The target was a DUF4274 domain-containing protein from Pannonibacter sp. SL95, represented by this sequence: MEKTYPGIVEWLADQRPEVWHAIASQWNWDDYIEPLEWIAAQPESYTATVAVIFWVSTYGCDVWLHLGEDLDALNDSDPYVQAMFELIGRNAYNSVYKSGVISFRNADYIHIERAIESAFNEGKIDWKLSPHLIFSEGEPFSDAMLTDKEREEVEFALNGGFPD

The starting design was a 68-residue helical minibinder: MSEEIKRKIEETKERIEELLEELEEEDPELAERYRRSWESILERLEGKDPKLLAFLKFAAKIIAEELQ

The predicted pose of the binder on its target:
Amino acid sequence: MEKTYPGIVEWLADQRPEVWHAIASQWNWDDYIEPLEWIAAQPESYTATVAVIFWVSTYGCDVWLHLGEDLDALNDSDPYVQAMFELIGRNAYNSVYKSGVISFRNADYIHIERAIESAFNEGKIDWKLSPHLIFSEGEPFSDAMLTDKEREEVEFALNGGFPD
Amino acid sequence: MSEEIKRKIEETKERIEELLEELEEEDPELAERYRRSWESILERLEGKDPKLLAFLKFAAKIIAEELQ
């Protein structure tokens, strides 16, 4: 009997948060973003992990230029990426995630910071940019934090091995 | 249409440079933060002219607000 694979989210649910970080930091955004959405929803995620997702989501400027607006009504927009960006922003502001394990730093954030401030001041959102999304303490992530099996499965996942 | 967007991009970049020069006189450290940040975003938006134009219009707006 040939062994079937779990769906990628089912697989993620059985993994340690260090594996979630490895996936989030290497995920190809041209693929399905459901794995990232799932990770962002987990309170057990490290702040550094969701910070990677948060800042990469800003590569398309629509998610932060139109904060608090209905992106479904806007051309050339992605409401799912915006919803994930806002979820992370709100959760980090409310100290939902785990800090102090994996380090993170973003140095080039001022345009997005100002957009978040503007949206907050206009009453469009109810959260501010958490300093922990800009800088969080911990160890730099490395493959040494994963077991050999975890590294193999991460590579398998990143190459589309688990069904979605 | 593509040429019109490209022209507006260049016009807005010129406006941003004028604003940054003004900001540099008042707060050179803040002006440098804006320069570093927008250069990073420009690299990410290369080849995506409608999105680049939308960003540039926003950038001009927020830098102008810093001068008020």

The site on the target comprised a largely nonpolar stretch from Thr58 to His66 and a second region from Asp108 to Lys124, in which Tyr109, Ile110 and His111 lay among charged residues. The binder met it with its second and third helices. All structures and outcomes reported here were computed rather than measured, and they remain plausible but unverified predictions. Each design was made from the best one so far, the current lead, and compared with it.

The first design carried E26R, in helix 1 of the binder, where Glu26 had no stable contact with the target. Predicted affinity improved over the starting design, and the variant became the current lead. Arg26 made no lasting contact either, but elsewhere the binder's Arg33 settled against the target's Asp108, its Arg44 hydrogen-bonded to Tyr109, and its Leu45 reached Cys61. Replacing a negative charge with a positive one may have suited this acidic target, although any such effect was indirect.

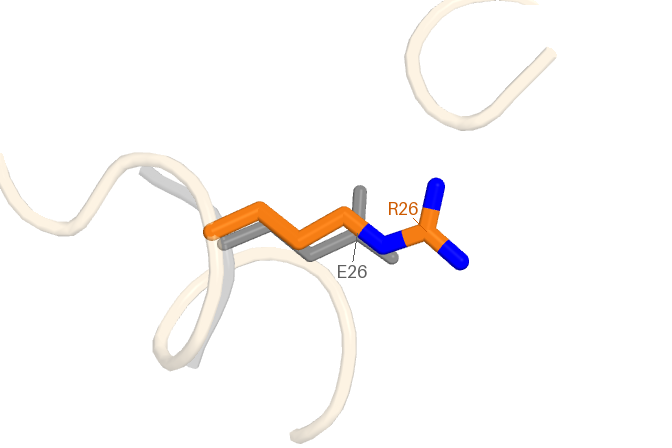
The E26R substitution, with no target residue near enough to draw; in the close-ups the old side chain is gray, the new one orange and target residues blue. These views use one predicted model apiece and draw its polar contacts as dashes; the text counts only contacts that most of the models share.

The next substitution, S40I, replaced a helix 2 serine that did not consistently reach the target. Modelled affinity rose by a large margin, and the substitution was carried forward. Ile40 lay against the target's Tyr109, while the binder's Phe58 lost contact with Trp64. The larger, branched side chain probably covered part of an aromatic ring that serine had left exposed.

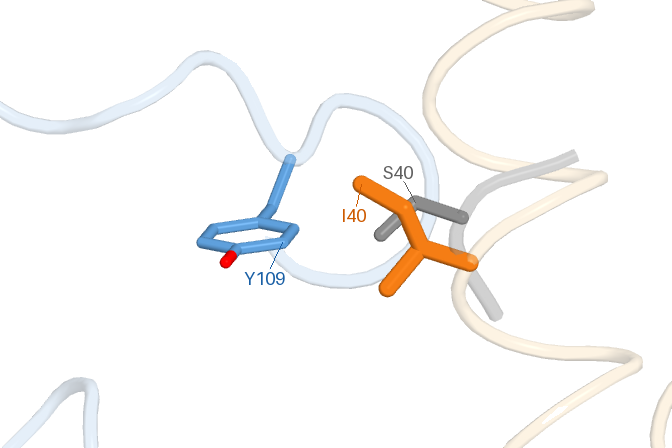
S40I beside the target's Tyr109.

W38E/F58L altered two aromatic residues of the binder. Trp38, in helix 2, only grazed the target's His111, whereas Phe58, in helix 3, rested on Leu65, Arg114 and Ala115. Introducing the pair gave tighter predicted binding, and both substitutions entered the current lead. Glu38 stayed at the margin of His111, and Leu58 sat against Trp64 and Leu65. Leucine may have fitted this nonpolar patch better, but neither substitution was tested alone, so neither could be credited. The gain came despite lost hydrogen bonds from the binder's Tyr34 to Arg114 and from its Ser37 to the His111 backbone, and despite two new like-charge approaches, binder Lys61 to target Lys124 and binder Glu65 to target Glu122.

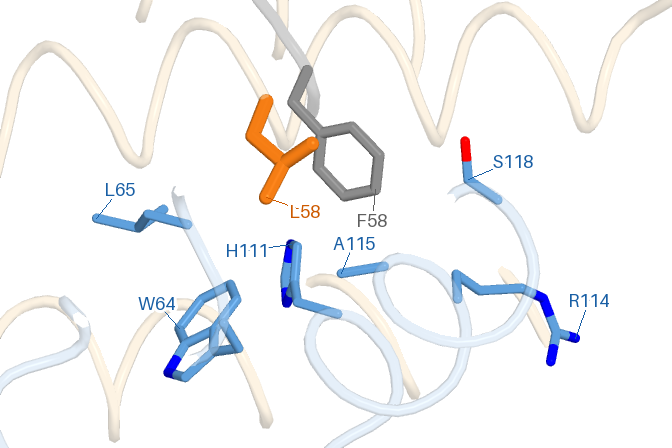
F58L among the target's Trp64, Leu65, His111, Arg114, Ala115 and Ser118.

P50K changed a proline near the start of helix 3 that had no persistent target contact. Of the two, the current lead was predicted to be the better binder, and the variant was set aside. Lys50 merely brushed the target's Ala73, and the binder's Leu58 shifted from Leu65 to Ala115. Proline often suits the first turn of a helix, so its removal may have disturbed the seating of helix 3.

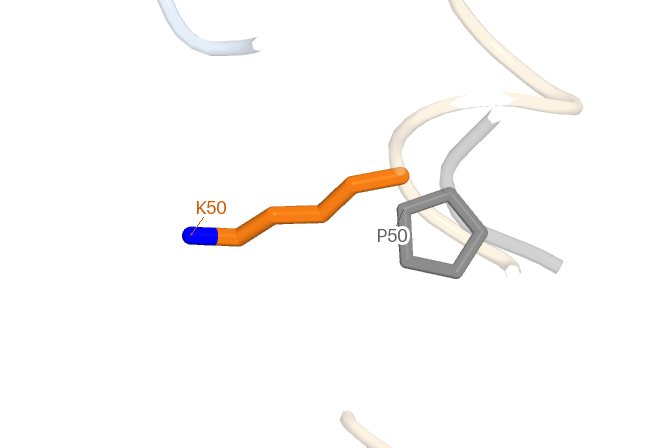
P50K, with no target residue close enough to be drawn.

F55L acted on the middle of helix 3, where Phe55 lay against the target's Trp64, Leu65 and His111. What followed was a large impairment of computed binding, and the current lead was kept. Leu55 reached only Cys61. The binder's Ala59 gained contact with His111, but its Leu58 lost Leu65. The broad phenyl ring apparently bridged the two regions of the site in a way that leucine could not.

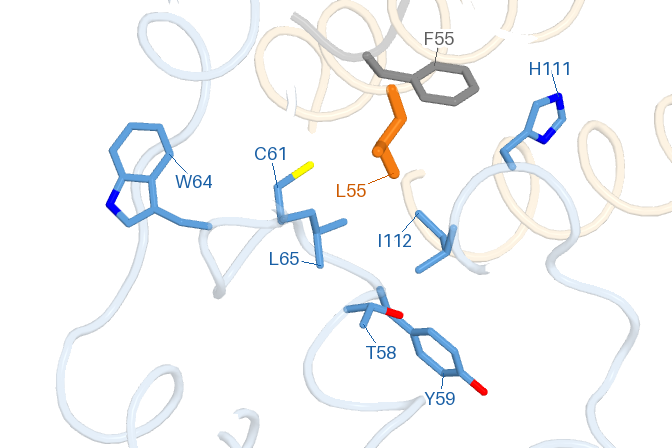
F55L with nearby target residues, including Cys61, Trp64, Leu65 and His111.

L30V/F55G combined the removal of that same ring with the shortening of Leu30, a helix 2 residue in light contact with the target's Ile110 and Arg114. This design was predicted to underperform the current lead severely and was discarded. Val30 skimmed Ile110, and Gly55 scarcely met Trp64 and Leu65. Added contacts from the binder's Ser37 to Tyr109 and His111 did not compensate. Given the F55L result, loss of the ring was a likely cause, perhaps compounded by glycine's poor helix propensity, but the share of L30V could not be separated.

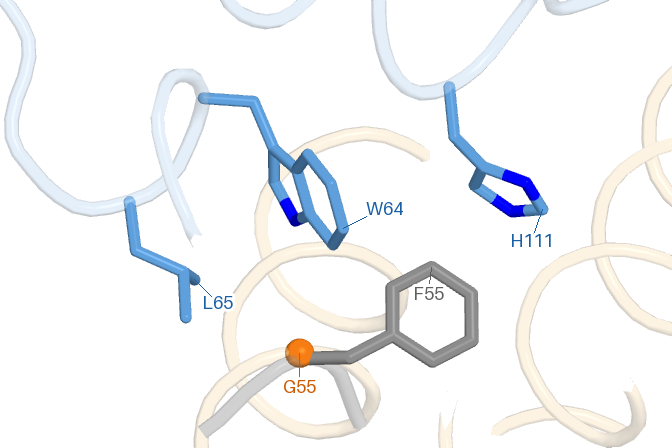
F55G opposite the target's Trp64, Leu65 and His111.

I41V removed one methylene group from Ile41, which projected from helix 2 onto the target's Trp64 and His111. Predicted affinity declined, so isoleucine was retained. Val41 lost both partners and made only glancing contact with Cys61 and Tyr109, and the binder's Arg44 no longer lay against Tyr109. Valine was probably too short to fill the space between the two target rings.

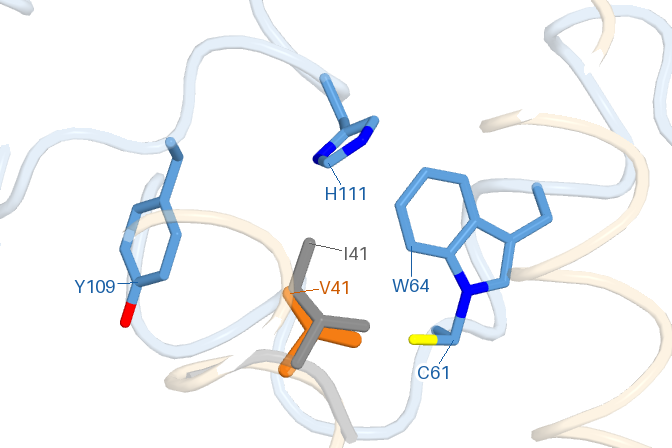
I41V near the target's Cys61, Trp64, Tyr109 and His111.

I62L exchanged one isomer for another in helix 3, where Ile62 contacted only the target's Arg114. Modelled affinity increased, and this design became the current lead. Leu62 kept Arg114 and added His111 and Ala115. Because leucine branches one carbon farther from the backbone, it presumably placed the same nonpolar bulk where it could reach more of the target helix.

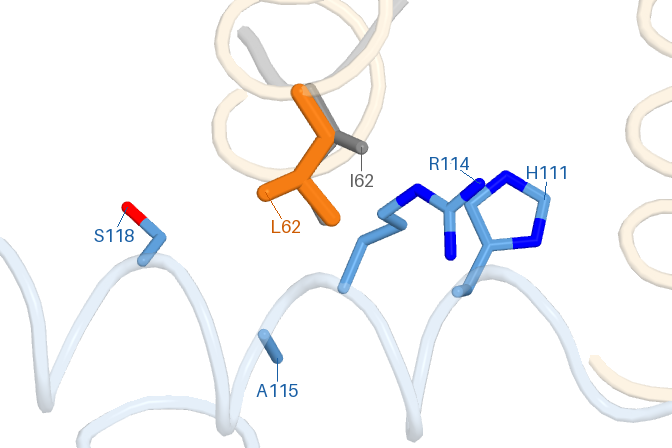
I62L facing the target's His111, Arg114, Ala115 and Ser118.

Y34L replaced the helix 2 tyrosine that rested on the target's Ile110 and His111. With this substitution the model anticipated much looser binding, and it was not adopted. Leu34 still touched both residues, but the binder's Arg33 lost its salt bridge with Glu113. Keeping the same partners was evidently insufficient, and the flat ring may have provided a fit, or a support for neighbouring Arg33, that leucine lacked.

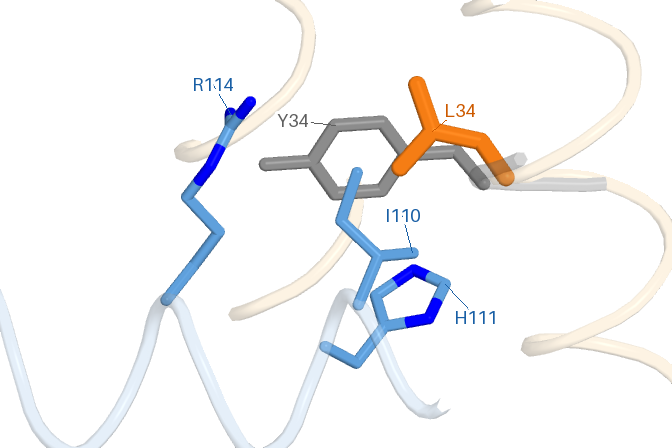
Y34L beside the target's Ile110, His111 and Arg114.

S37I put a nonpolar residue in place of Ser37, which hydrogen-bonded from helix 2 to the target's His111. Between this variant and the current lead, the prediction strongly favoured the lead, which was kept. The variant could not be placed reliably on the target, so no new contacts could be assigned. Isoleucine cannot form serine's side-chain hydrogen bond and may also have been too bulky for the space beside His111.

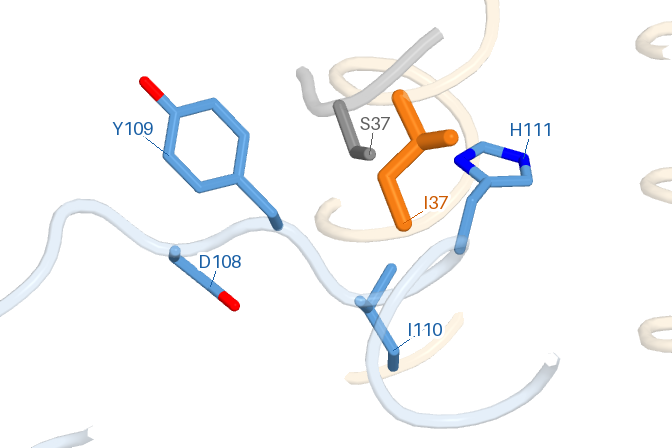
S37I, with the variant laid onto the earlier design's pose, near the target's Asp108, Tyr109, Ile110 and His111.

Y34G removed the entire side chain through which the binder's Tyr34 met Ile110 and His111. The consequence was a large loss of predicted binding, and the design was dropped. The binder adopted a different pose, in which Gly34 was only marginally in contact with the target's Tyr5 and Pro163. This suggested that the tyrosine helped to hold the binder in place, although glycine may also have loosened helix 2.

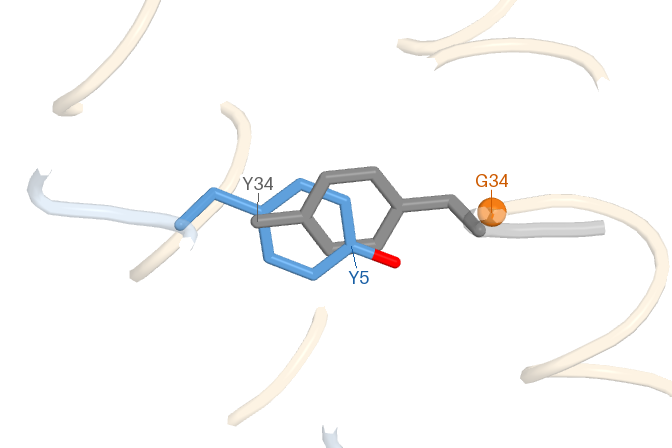
Y34G, with the old binder laid onto the new pose, near the target's Tyr5.

K51F/F55L changed two helix 3 residues: Lys51, which formed a salt bridge with the target's Asp62, and Phe55, which contacted Trp64, Leu65 and His111. In the model, the design performed far below the current lead and was not pursued. No trustworthy arrangement of the complex emerged. Phenylalanine at position 51 could not have kept the salt bridge, but F55L had already been very costly alone, so the result did not establish the importance of Lys51.

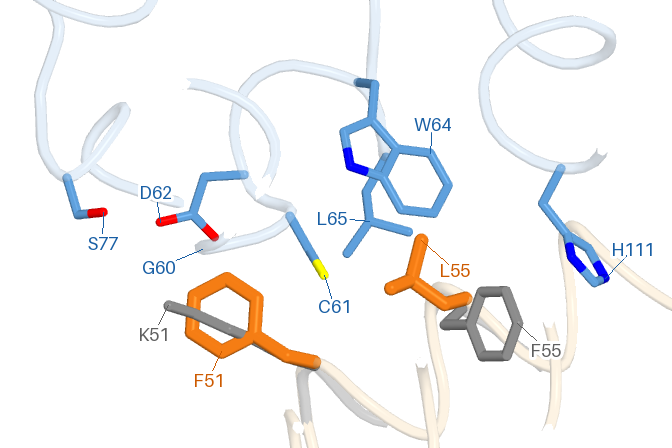
K51F/F55L, with the variant laid onto the earlier design's pose, near target residues including Asp62, Trp64, Leu65 and His111.

E38V replaced the helix 2 glutamate that lay at the edge of the target's His111. Predicted affinity fell far below that of the current lead, and Glu38 stayed. Val38 had no regular target contact. The binder's Ser37 gained hydrogen bonds to the backbone of Asp108 and Ile110, while its Arg33 lost both its salt bridge and its packing with Asp108. These shifts hinted at a repositioning of helix 2, but the contacts at position 38 itself did not explain so large an effect.

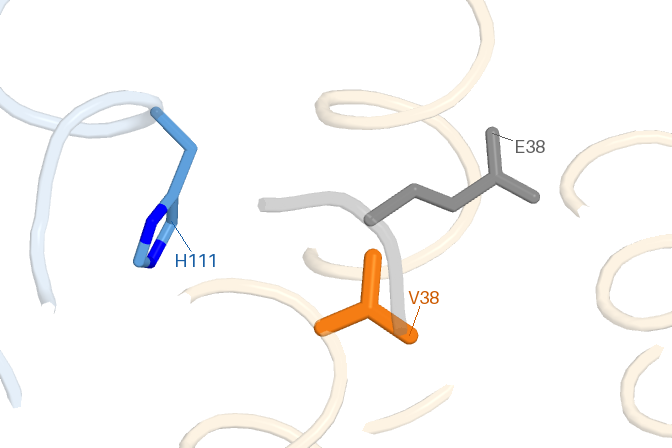
E38V near the target's His111.

I40T made the binder residue lying against the target's Tyr109 smaller and more polar. Computed affinity was roughly maintained, and the current lead remained in place. Thr40 touched Tyr109 only lightly, so close packing on that ring was probably not the whole reason for the earlier gain from S40I. Threonine and isoleucine both branch at the beta carbon, unlike serine, and that shared shape may have been enough.

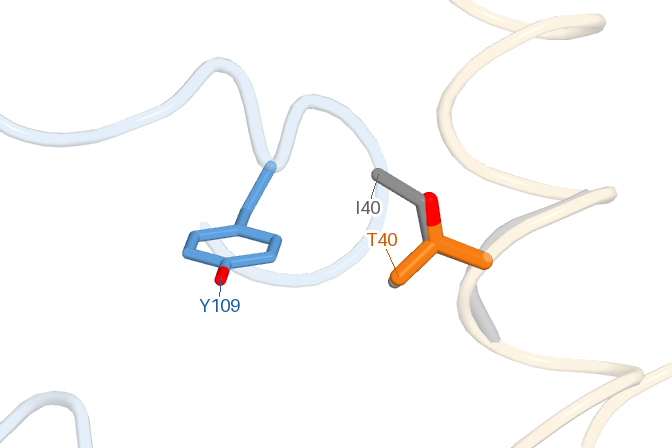
I40T beside the target's Tyr109.

Y34D placed an acidic residue where the binder's Tyr34 covered Ile110 and His111. Introducing it led to much weaker predicted binding, and the tyrosine was retained. Asp34 touched and hydrogen-bonded to His111 and formed a salt bridge with Arg114, but it gave up Ile110. The binder's Phe55 also lost Leu65, and its Glu65 lost a hydrogen bond to Ser118. New polar contacts thus did not make up for the tyrosine. Together with the leucine and glycine results, this pointed to a need for a large aromatic side chain.

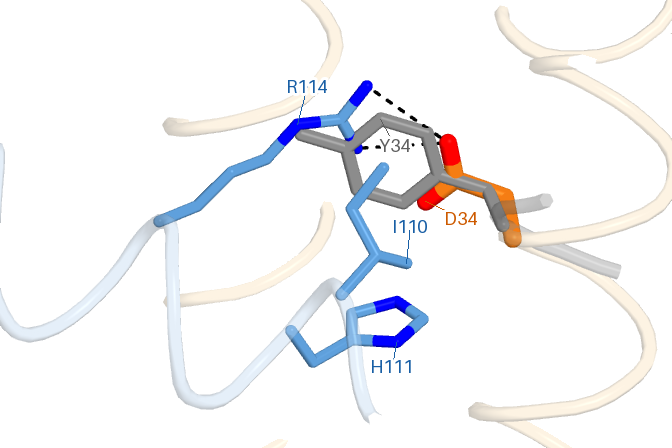
Y34D among the target's Ile110, His111 and Arg114.

E38K reversed the charge of the binder's Glu38, on the fringe of the target's His111. The current lead was predicted to be much the better binder of the two, and the substitution was rejected. Lys38 grazed His111 just as glutamate had, while the binder's Phe55 lost Leu65 and its Glu65 lost the hydrogen bond to Ser118. Since valine had also fared poorly, the negative charge may have mattered, possibly within the binder itself, though the direct contacts offered no explanation.

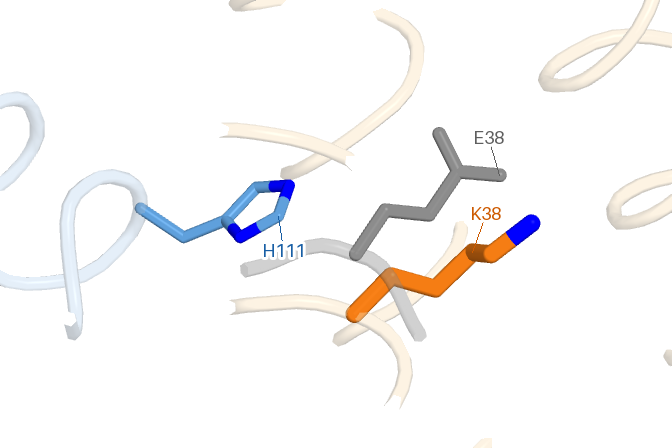
E38K near the target's His111.

The best design overall was the one completed by I62L. It carried E26R/W38E/S40I/F58L/I62L, had a confidently modelled interface, and was predicted to bind far better than the starting design.

Its sequence was: MSEEIKRKIEETKERIEELLEELEERDPELAERYRRSEEIILERLEGKDPKLLAFLKLAAKLIAEELQ

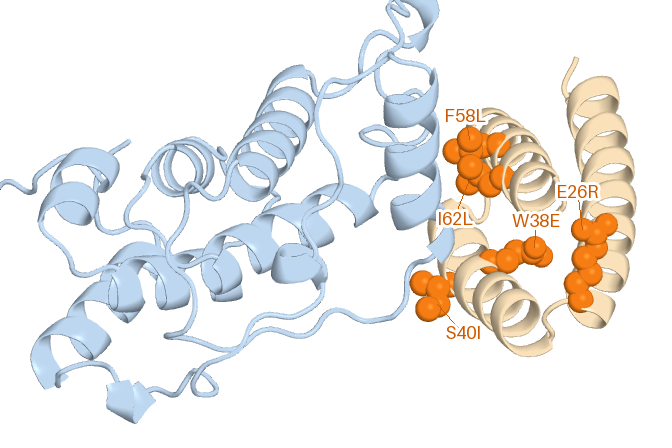
The whole final complex, with the target in pale blue, the binder in pale orange and the side chains that differ from the start as orange spheres.

Taken together, the predictions favoured a binder that surrounded the target's His111 and covered Trp64, Leu65 and Ile110 with closely fitting side chains. On the binder, this meant aromatic rings at Tyr34 and Phe55, the full length of Ile41, leucine rather than isoleucine at position 62, and a small hydrogen-bonding serine at position 37. Position 40, facing Tyr109, was served about equally by isoleucine and threonine, while Leu58 was supported only in combination with Glu38. Salt bridges bordered this core, from the binder's Arg33 to Asp108 and Glu113, Arg36 to Asp108, Lys51 to Asp62, Lys61 to Glu122 and Glu66 to Arg114, although none was tested in isolation. Arg26, Glu38 and Pro50 were preferred despite little or no target contact. The predictions argued against shrinking the core residues, enlarging Ser37 to isoleucine, trading Tyr34 for polar contacts, and putting valine or lysine at position 38.